How an antibody meets an acidic, mostly flat face

The binder covers a face of the target built from neighbouring strands and a loop beside them. Much of that face is acidic, dotted with glutamates and an aspartate, but a few greasy side chains also lie exposed, and one arginine adds a spot of positive charge. The target is a DUF1540 domain-containing protein from Eubacteriales, and the binder is an antibody Fv, a heavy chain (H:) paired with a light chain (L:). The structures and the outcomes below are all computed from modelled interfaces; none of them was measured in an experiment.

Target sequence: MSTIQEEFFSGFCRTANETRTVACEYACGTDGSVELTEFGCDFEKCVNSSACLILAQAREHEKQG

Starting design: VH: EVQLVESGGGLVQPGGSLKLSCAASGFTISDRYAHWVRQASGKGLEWVGRIYPKRYDYATAYAASMRGRLTISRDDSKNTAFLQMNSLKSDDTAMYYCVIERAFIFYQWGQGTLVTVSS VL: DIVMTQSPLSLSVTPGEPASISCRSSQSLVASKGVSLVEWYLQKPGQSPQPLIYLASNRLSGVPDRFSGSGSGTDFTLKIIRVEAEDAGTYYCMQRINEPYTFGQGTRLEIK

In silico complex, binder last:
């Protein structure tokens, strides 16, 4: 049904105070949909998530397909 | 509280079968990868196999040494994964761990269930 | 199968001293963007393994900063700046680039 796409994005992480790379999983549907299904950061409920440069890249990739 | 509990281990004769269960509580496994990892007494860790969530049609993969003798399954309505083992051999004696992936990490491990294969 | 080789297989360290554990893979573990797919786990006596580091150098939340991972390609190192009694156990590296996922044979760390 869906296929797996794996991507990696890097940026400065304020929570870790360092540049990090995050693995991301996308489920790719036969209808052309691309949905972020896993954001590979172990910081649960990160206080900086609204300004996370890495997450922003992951969401932008979702839009571009 | 978050828990992952394996059960179903025990003593079995060579050629026998066992079905292991891995029950999660305090979190939901339905959208996560589930793995089985084993460890013989005094030895290292060996990945056994995994099952994908529903979005990937519950696809399974197994270590080559285990192929044909194992079936990994899940029942998401019971928040539980399973490992069916058949044609057991003495070198299958090990502690069997259930592992639930989070953030691409083998994050949540159960306590393990011991399988002993002996005549 | 990718073989992961650890050295040393056993260490005995005085509290407060550093420890260093090497892990070498039989194949490159580099994915896209130059990321190495290596994780480090600690199994304390009588316990299940617990993750310490992923993507070769990312420390998990709650792991003390005395732990660090480094390396790229085929050679990786876990370091502990000042070993504490609670660090005793067996350390495993694991590659995550190809199934079957494979572990190193383990390094037992004892505290003198």
């Amino acid at each position: 049904m869906s296929t797996i796409q794996e991507e990696f994005f890097s940026g400065f992480c304020r929570t870790a105070n360092e540049t990090r790379t995050v693995a991301c999983e996308y489920a790719c549907g036969t209808d052309g949909s691309v949905e972020l299904t896993e954001f590979g950061c172990d910081f649960e409920k990160c206080v900086n998530s609204s300004a996370c440069l890495i997450l922003a890249q992951a969401r932008e990739h979702e839009k571009q397909g | 509280e978050v828990q992952l509990v394996e059960s179903g281990g025990g003593l079995v004769q060579p050629g026998g079968s066992l079905k292991l269960s891995c029950a999660a509580s305090g979190f939901t496994i339905s959208d996560r990868y589930a793995h089985w990892v084993r460890q013989a007494s005094g030895k290292g860790l060996e990945w056994v196999g995994r099952i994908y969530p529903k979005r990937y049609d519950y696809a399974t993969a197994y270590a080559a040494s285990m192929r044909g003798r194992l079936t990994i399954s899940r029942d998401d309505s019971k928040n539980t994964a399973f490992l069916q083992m058949n044609s057991l051999k003495s070198d299958d004696t090990a502690m069997y761990y259930c592992v639930i992936e989070r953030a691409f990490i083998f994050y949540q491990w159960g306590q393990g269930t011991l399988v002993t294969v002996s005549s | 199968d990718i073989v992961m080789t650890q050295s040393p297989l056993s260490l005995s360290v005085t509290p407060g001293e550093p420890a260093s554990i090497s892990c070498r893979s039989s194949q490159s573990l580099v994915a896209s963007k130059g990321v190495s797919l290596v994780e480090w786990y600690l199994q304390k006596p009588g316990q299940s393994p617990q993750p310490l580091i992923y993507l070769a150098s990312n420390r998990l939340s709650g792991v003390p900063d005395r732990f660090s991972g480094s390396g790229s390609g085929t050679d990786f190192t876990l370091k502990i700046i000042r070993v504490e009694a609670e660090d005793a156990g067996t350390y495993y590296c694991m590659q995550r680039i190809n199934e079957p996922y494979t572990f190193g044979q383990g390094t037992r760390l004892e505290i003198k």

Numbering runs sequentially along each chain shown. In the starting model, the heavy chain sits over target Ile4, Glu25 and Glu38: H:Arg55 forms a salt bridge with Glu25, while H:Tyr56 and H:Phe104 pack nearby. The light chain gathers L:Ala31, L:Lys33, L:Val35 and L:Leu37 around target Phe8, and its second loop reaches Arg20, Thr21 and Asp42. Each candidate below is compared with the working design, the best one so far.

Would L:L60G likely compromise the hold of the binder on the target? Unlikely; the hold is predicted to stay about the same, and the working design keeps L:Leu60. This residue, in CDR-L2, packs on target Asp42. Glycine has no side chain to do so and only grazes it. H:Ile105 and L:Ser61 now pack on Asp42 instead, which may make up for the loss.

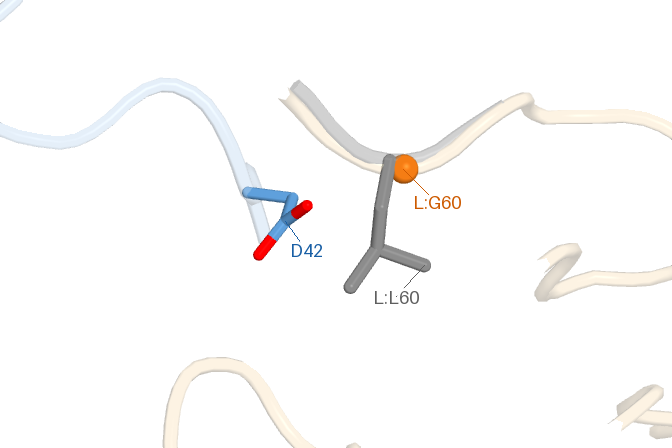
Close-up of L:L60G beside target Asp42, with the old side chain gray, the new one orange and the target's residue blue. These views use one predicted model apiece and draw its polar contacts as dashes; the text follows the consensus of the predictions, so the two can differ.

Describe the binding consequence of the H:Y52W + H:Y56E + L:S32K + L:N58Q candidate. Improvement, by prediction, and all four changes join the working design. In CDR-H2, H:Trp52 stays packed on target Ile4, as the tyrosine was. H:Tyr56 had packed on Ser2, Ile4, Glu25 and Ala27 and hydrogen-bonded to Glu25; H:Glu56 keeps only Ile4 and brings a like charge close to Glu25. In CDR-L1, L:Ser32 hardly met Phe8, whereas L:Lys32 packs on it, hydrogen-bonds to the backbone of Glu6 and forms a salt bridge with Glu7. In CDR-L2, L:Gln58 keeps the asparagine's packing on Arg20 and its bond to the Thr21 backbone, and adds packing on Thr21. The light-chain gains may outweigh the heavy-chain loss, but no single change can be credited.

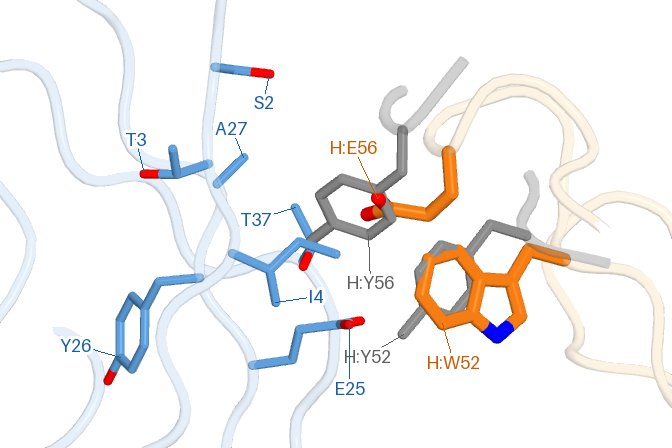
Close-up of H:Y52W and H:Y56E near target Ile4, Glu25 and Ala27.

For binding to the target, is the H:D31S + H:E56Y + H:R102K candidate an upgrade or a downgrade? Neither; it is a predicted sideways move, and none of it is carried forward. H:Tyr56 recovers its packing on Ser2, Ile4, Glu25 and Ala27 and its hydrogen bond to Glu25. In CDR-H3, H:Arg102 had packed on Asp42 and Glu44 and hydrogen-bonded to the Asp42 backbone; H:Lys102 gives up Asp42 for a salt bridge with Glu44. Position 31, in CDR-H1, has no steady contact before or after. Gains at one site may be cancelled at another, though the contacts don't settle it.

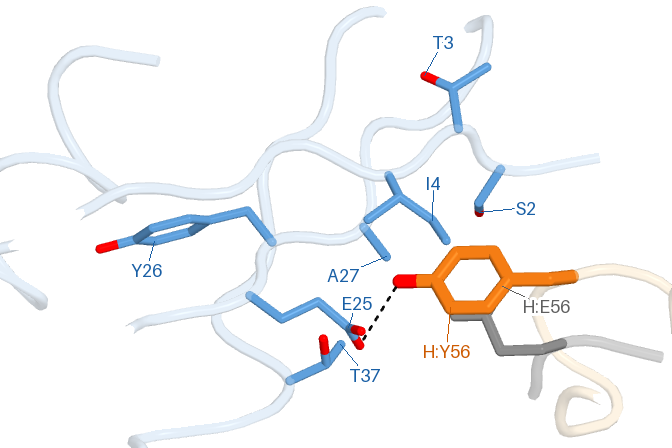
Close-up of H:E56Y near target Ser2, Ile4, Glu25 and Ala27.

Hypothetically, would H:F104L + L:L37I + L:R59K + L:L60G make this binder worse at binding the target or better? Neither better nor worse, the prediction says, so the working design stands. In CDR-H3, H:Phe104 packs on Ala23, Cys24, Glu25, Glu38 and Gly40, and leucine keeps all of these but Cys24. L:Ile37 still packs on Phe8, the backbone of L:Lys59 still hydrogen-bonds to Arg20, and position 60 touches Asp42 only lightly either way. H:Arg55 moves its salt bridge from Glu25 to Glu38. Most of these swaps preserve the character of the side chain, which probably explains the small effect.

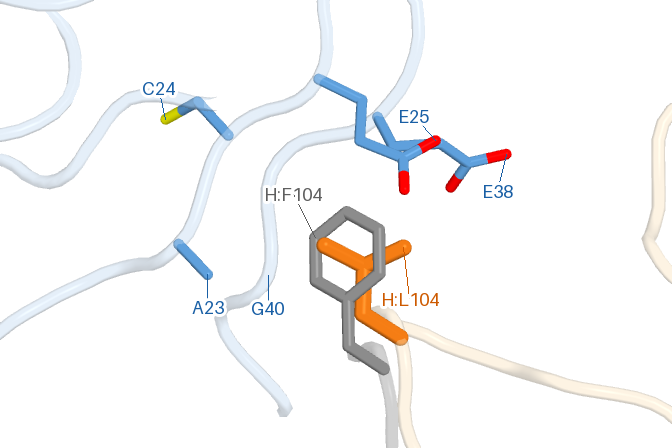
Close-up of H:F104L near target Ala23, Cys24, Glu25, Glu38 and Gly40.

Does the H:R102K + L:L37D + L:L60V candidate gain or lose affinity for the target compared with the working design? It loses affinity, by a plain margin in the prediction, and is dropped. L:Leu37, in CDR-L1, packs on Phe8; L:Asp37 has no steady contact. H:Lys102 again trades Asp42 for a salt bridge with Glu44, and L:Val60 touches Asp42 as lightly as leucine did. L:Lys32 also loses its bonds to Glu6 and Glu7, although L:Lys33 gains a salt bridge with Glu7. A charged side chain suits greasy Phe8 poorly, so L37D is a reasonable suspect, but it was not tested alone.

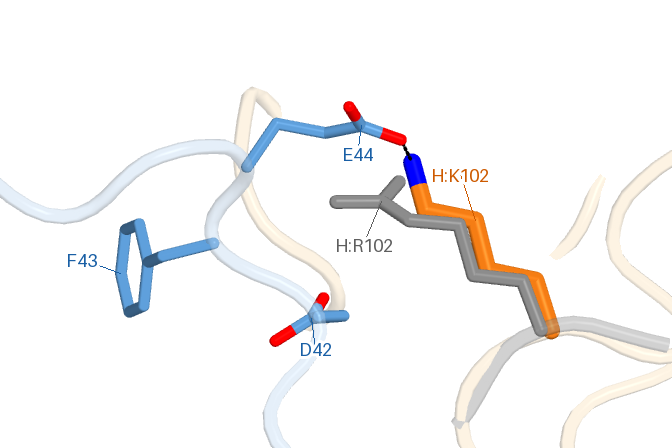
Close-up of H:R102K near target Asp42, Phe43 and Glu44.

Would H:A103Y + H:F104L + L:L37V + L:S61N likely compromise the hold of the binder on the target? Unlikely; the hold is predicted to stay about the same, and the working design is unchanged. H:Ala103 packs on Gly40, Cys41 and Asp42; H:Tyr103 keeps these, adds packing and a hydrogen bond to Glu44, and bonds to Glu38 through its backbone. H:Leu104 loses Gly40, L:Val37 only grazes Phe8, and L:Asn61 keeps the serine's contacts with Asp42 and Phe43. The larger tyrosine's gains may be offset by the thinner greasy contacts elsewhere.

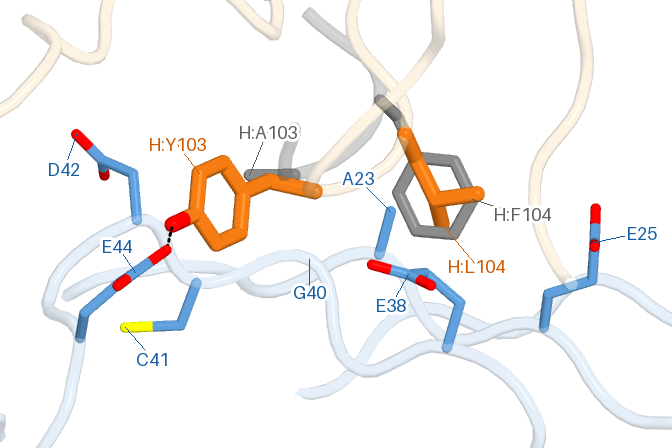
Close-up of H:A103Y and H:F104L near target Glu25, Glu38, Cys41 and Glu44.

Describe the binding consequence of the H:D31S + H:E101S + L:L60R candidate. Improvement, again as a prediction, and all three changes are carried forward. L:Arg60 forms a salt bridge with Asp42, which leucine barely met. H:Ser31 only grazes Glu38, and position 101, in CDR-H3, has no steady contact with either residue. Nearby, H:Arg32 gains a salt bridge with Glu44, and H:Arg102 shifts from Asp42 to the Cys41 backbone and a salt bridge with Glu44. The changes remove two negative charges and add a positive one, which should suit an acidic surface, but their shares can't be separated.

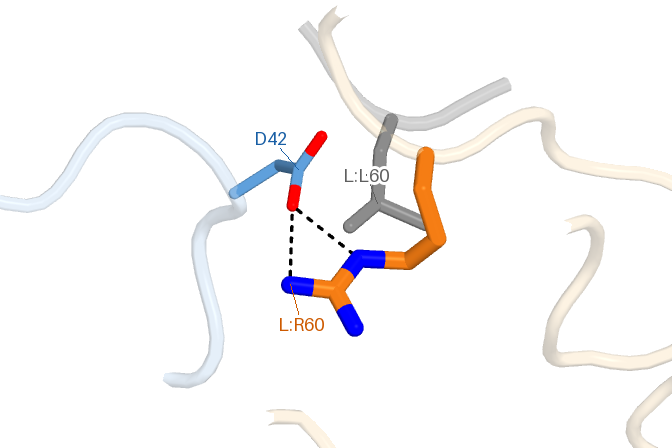
Close-up of L:L60R beside target Asp42.

For binding to the target, is the L:Q58N candidate an upgrade or a downgrade? A downgrade, and a large one by prediction, so L:Gln58 stays. Glutamine packs on Arg20 and Thr21 and hydrogen-bonds to the Thr21 backbone. The shorter asparagine keeps the hydrogen bond but loses the packing. Lost reach may contribute, yet the contacts seem too modest to explain so big a fall.

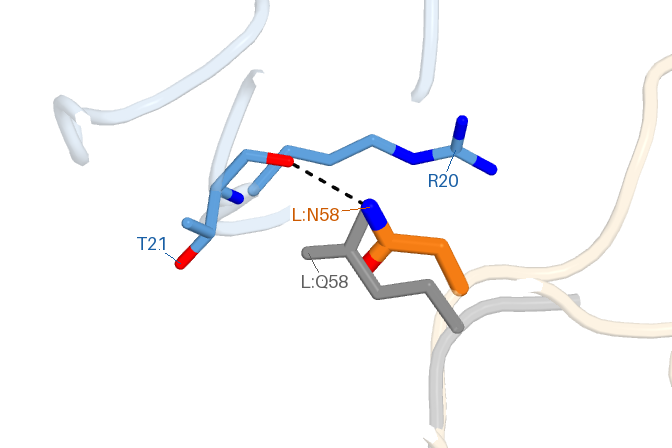
Close-up of L:Q58N near target Arg20 and Thr21.

Hypothetically, would H:S31R + H:R102S + L:Q58T make this binder worse at binding the target or better? Worse, and far worse as modelled; the working design is kept. Beforehand, H:Arg102 packs on Glu38 and Glu44, with a salt bridge to Glu44 and a hydrogen bond to the Cys41 backbone, while L:Gln58 holds Arg20 and Thr21. The model of the candidate is too uncertain for its new contacts to be read. Losing the arginine's charge may matter, but the three changes can't be told apart.

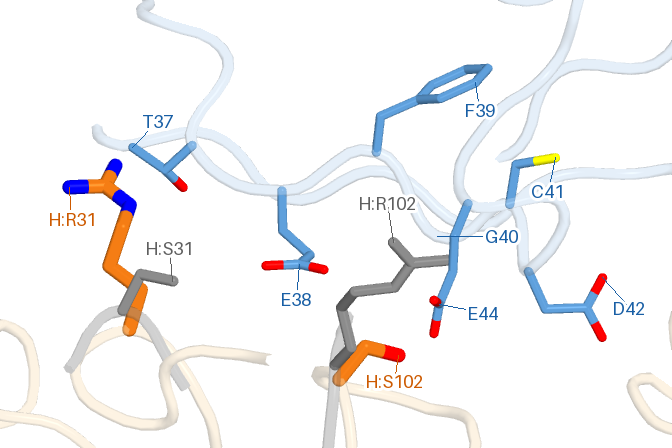
Close-up of H:S31R and H:R102S near target Glu38, Cys41 and Glu44.

Does the H:Y33R + H:R55N + L:R59W + L:R96E candidate gain or lose affinity for the target compared with the working design? It loses affinity, heavily by prediction, and nothing is carried forward. In CDR-H1, H:Tyr33 packs on and hydrogen-bonds to Glu25; H:Arg33 forms salt bridges with Glu25 and Glu38. Against that, H:Asn55 loses the arginine's salt bridge with Glu25, and in CDR-L3, L:Glu96 loses the one L:Arg96 made with Glu6. L:Trp59 gains a backbone hydrogen bond to Arg20. Giving up positive charge opposite glutamates probably hurts, though the blame can't be divided.

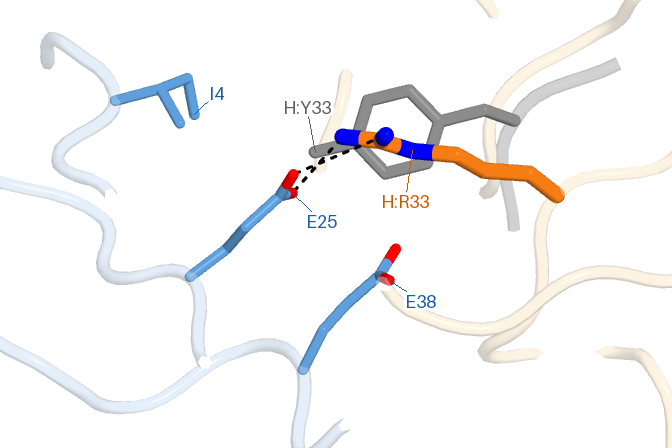
Close-up of H:Y33R near target Ile4, Glu25 and Glu38.

Would H:R102Y likely compromise the hold of the binder on the target? Unlikely; the predicted hold stays about the same, and H:Arg102 remains. Tyrosine gives up the salt bridge with Glu44 and the bond to the Cys41 backbone, but packs on Glu38, Phe39 and Gly40 and hydrogen-bonds to the Phe39 backbone. Its new contacts may roughly balance the lost charge pairing.

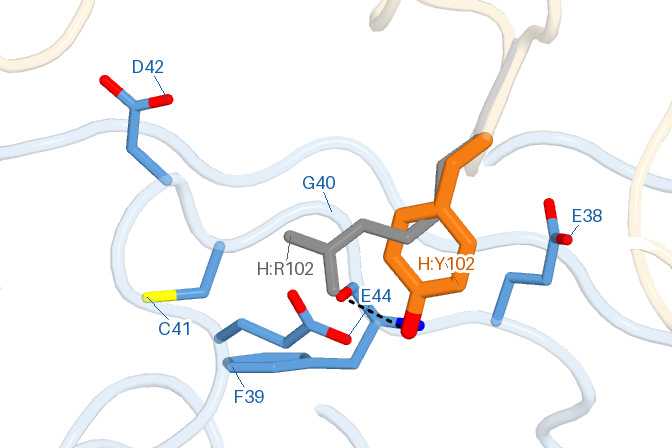
Close-up of H:R102Y near target Glu38, Phe39, Gly40, Cys41 and Glu44.

Describe the binding consequence of the H:R55N + H:R102W + L:R96F candidate. Decline, a large one in the prediction, so the working design stays put. H:Asn55 and L:Phe96 have no steady contact, where the arginines had paired with Glu25 and Glu6. H:Trp102 packs on Gly40 alone, without the salt bridge to Glu44. Three positive charges leave an acidic surface together, a likely but shared cause.

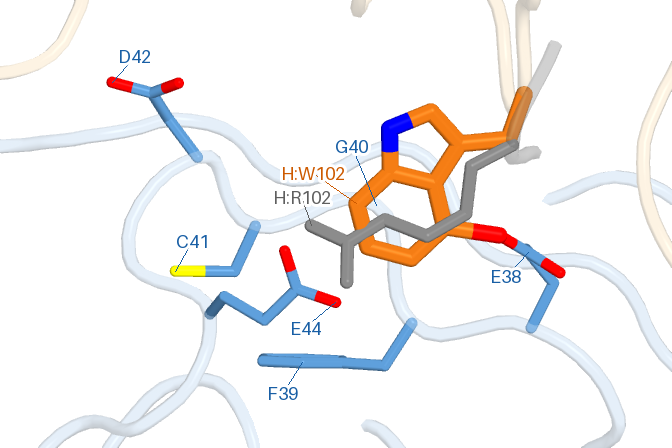
Close-up of H:R102W near target Glu38, Gly40, Cys41 and Glu44.

For binding to the target, is the H:E56Y candidate an upgrade or a downgrade? An upgrade, plainly so by prediction, and H:Tyr56 returns to the working design. Glutamate packed only on Ile4, with its charge close to Glu25. Tyrosine packs on Ser2, Ile4, Glu25 and Ala27 and hydrogen-bonds to Glu25, and the backbone of H:Ala103 regains its bond to Glu38. Relieving the repulsion while adding contact likely explains the gain.

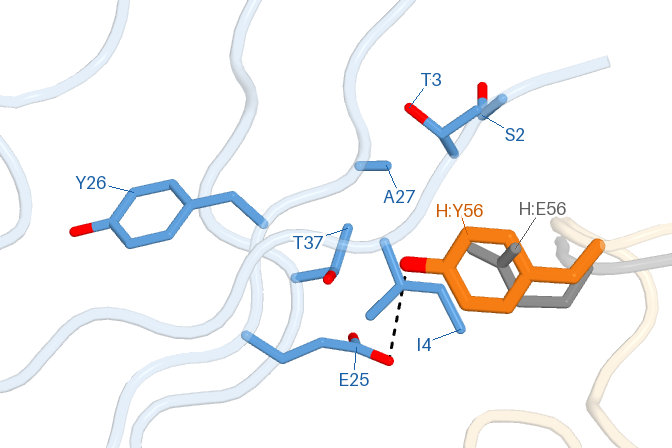
Close-up of H:E56Y, near target Ser2, Ile4, Glu25 and Ala27.

Hypothetically, would H:R32Y + H:R102H + L:V35F make this binder worse at binding the target or better? Worse, by a wide predicted margin, and the working design is kept. H:Arg32, in CDR-H1, forms salt bridges with Glu38 and Glu44; tyrosine offers one hydrogen bond to Glu44. H:His102 packs on Glu38 and Gly40 but loses the salt bridge with Glu44. L:Phe35 packs on Phe8 and adds Thr21, while L:Lys32 loses Phe8 and the Glu6 backbone. Weaker charge pairing is a likely factor, but not an isolated one.

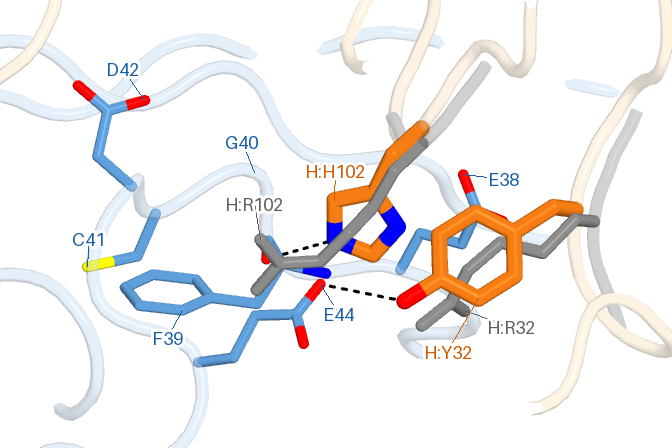
Close-up of H:R32Y and H:R102H near target Glu38, Gly40, Cys41 and Glu44.

Does the H:R55Y candidate gain or lose affinity for the target compared with the working design? It loses affinity, by a plain predicted margin, and H:Arg55 stays. Arginine pairs with Glu25 and packs on Thr37. Tyrosine packs on Ala27 and Thr37 and hydrogen-bonds to Glu35, but has no charge to offer Glu25, which probably accounts for the drop.

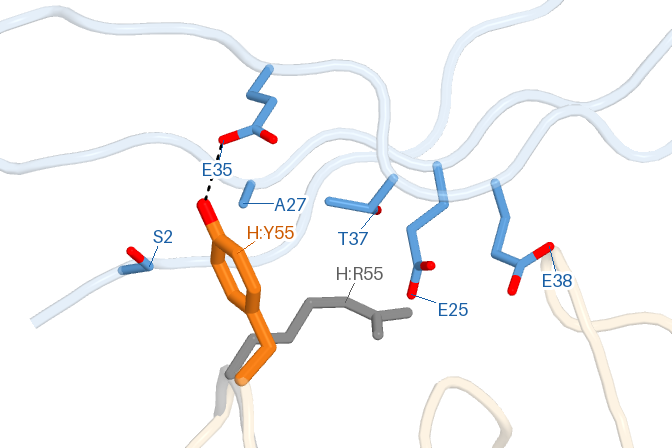
Close-up of H:R55Y near target Glu25, Ala27, Glu35 and Thr37.

The best design is therefore the one that H:E56Y produced. It differs from the start by H:D31S + H:Y52W + H:E101S + L:S32K + L:N58Q + L:L60R, and is predicted to bind far better.

Final design: VH: EVQLVESGGGLVQPGGSLKLSCAASGFTISSRYAHWVRQASGKGLEWVGRIWPKRYDYATAYAASMRGRLTISRDDSKNTAFLQMNSLKSDDTAMYYCVISRAFIFYQWGQGTLVTVSS VL: DIVMTQSPLSLSVTPGEPASISCRSSQSLVAKKGVSLVEWYLQKPGQSPQPLIYLASQRRSGVPDRFSGSGSGTDFTLKIIRVEAEDAGTYYCMQRINEPYTFGQGTRLEIK

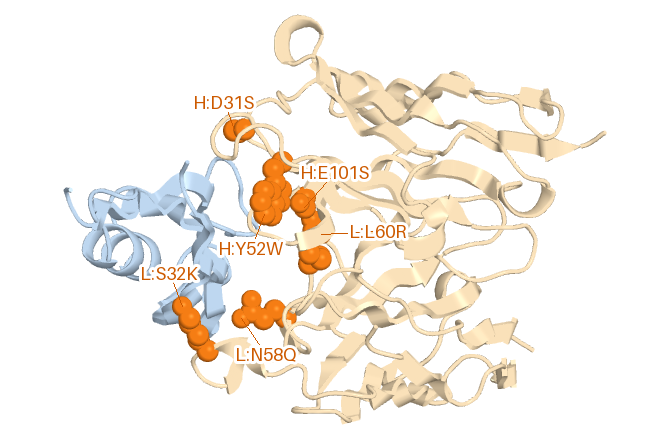
The whole final complex, with the target pale blue, the binder pale orange and the side chains that differ from the start as orange spheres.

What does this target want from a binder? The predictions favor positive charge where the surface is acidic. The clearest case is H:Arg55 opposite Glu25: tyrosine is worse there on its own, and asparagine appears only in candidates that fall badly. H:Arg32 facing Glu38 and Glu44, L:Arg96 facing Glu6, L:Lys32 facing Glu7 and L:Arg60 facing Asp42 fit the same pattern, but were only changed in groups. H:102 is more forgiving, since tyrosine alone matches arginine.

Beside Ile4 and Glu25, H:56 favors an aromatic side chain that can also hydrogen-bond; tyrosine beats glutamate when tested alone. L:58 favors glutamine over asparagine in the later design, for reasons only partly visible. Around Phe8, L:37 seems to need a greasy side chain: isoleucine and valine appear in candidates that hold level, aspartate in one that declines. H:104 likewise seems to accept leucine for phenylalanine. What to avoid, above all, is adding negative charge near the glutamates or removing several arginines at once.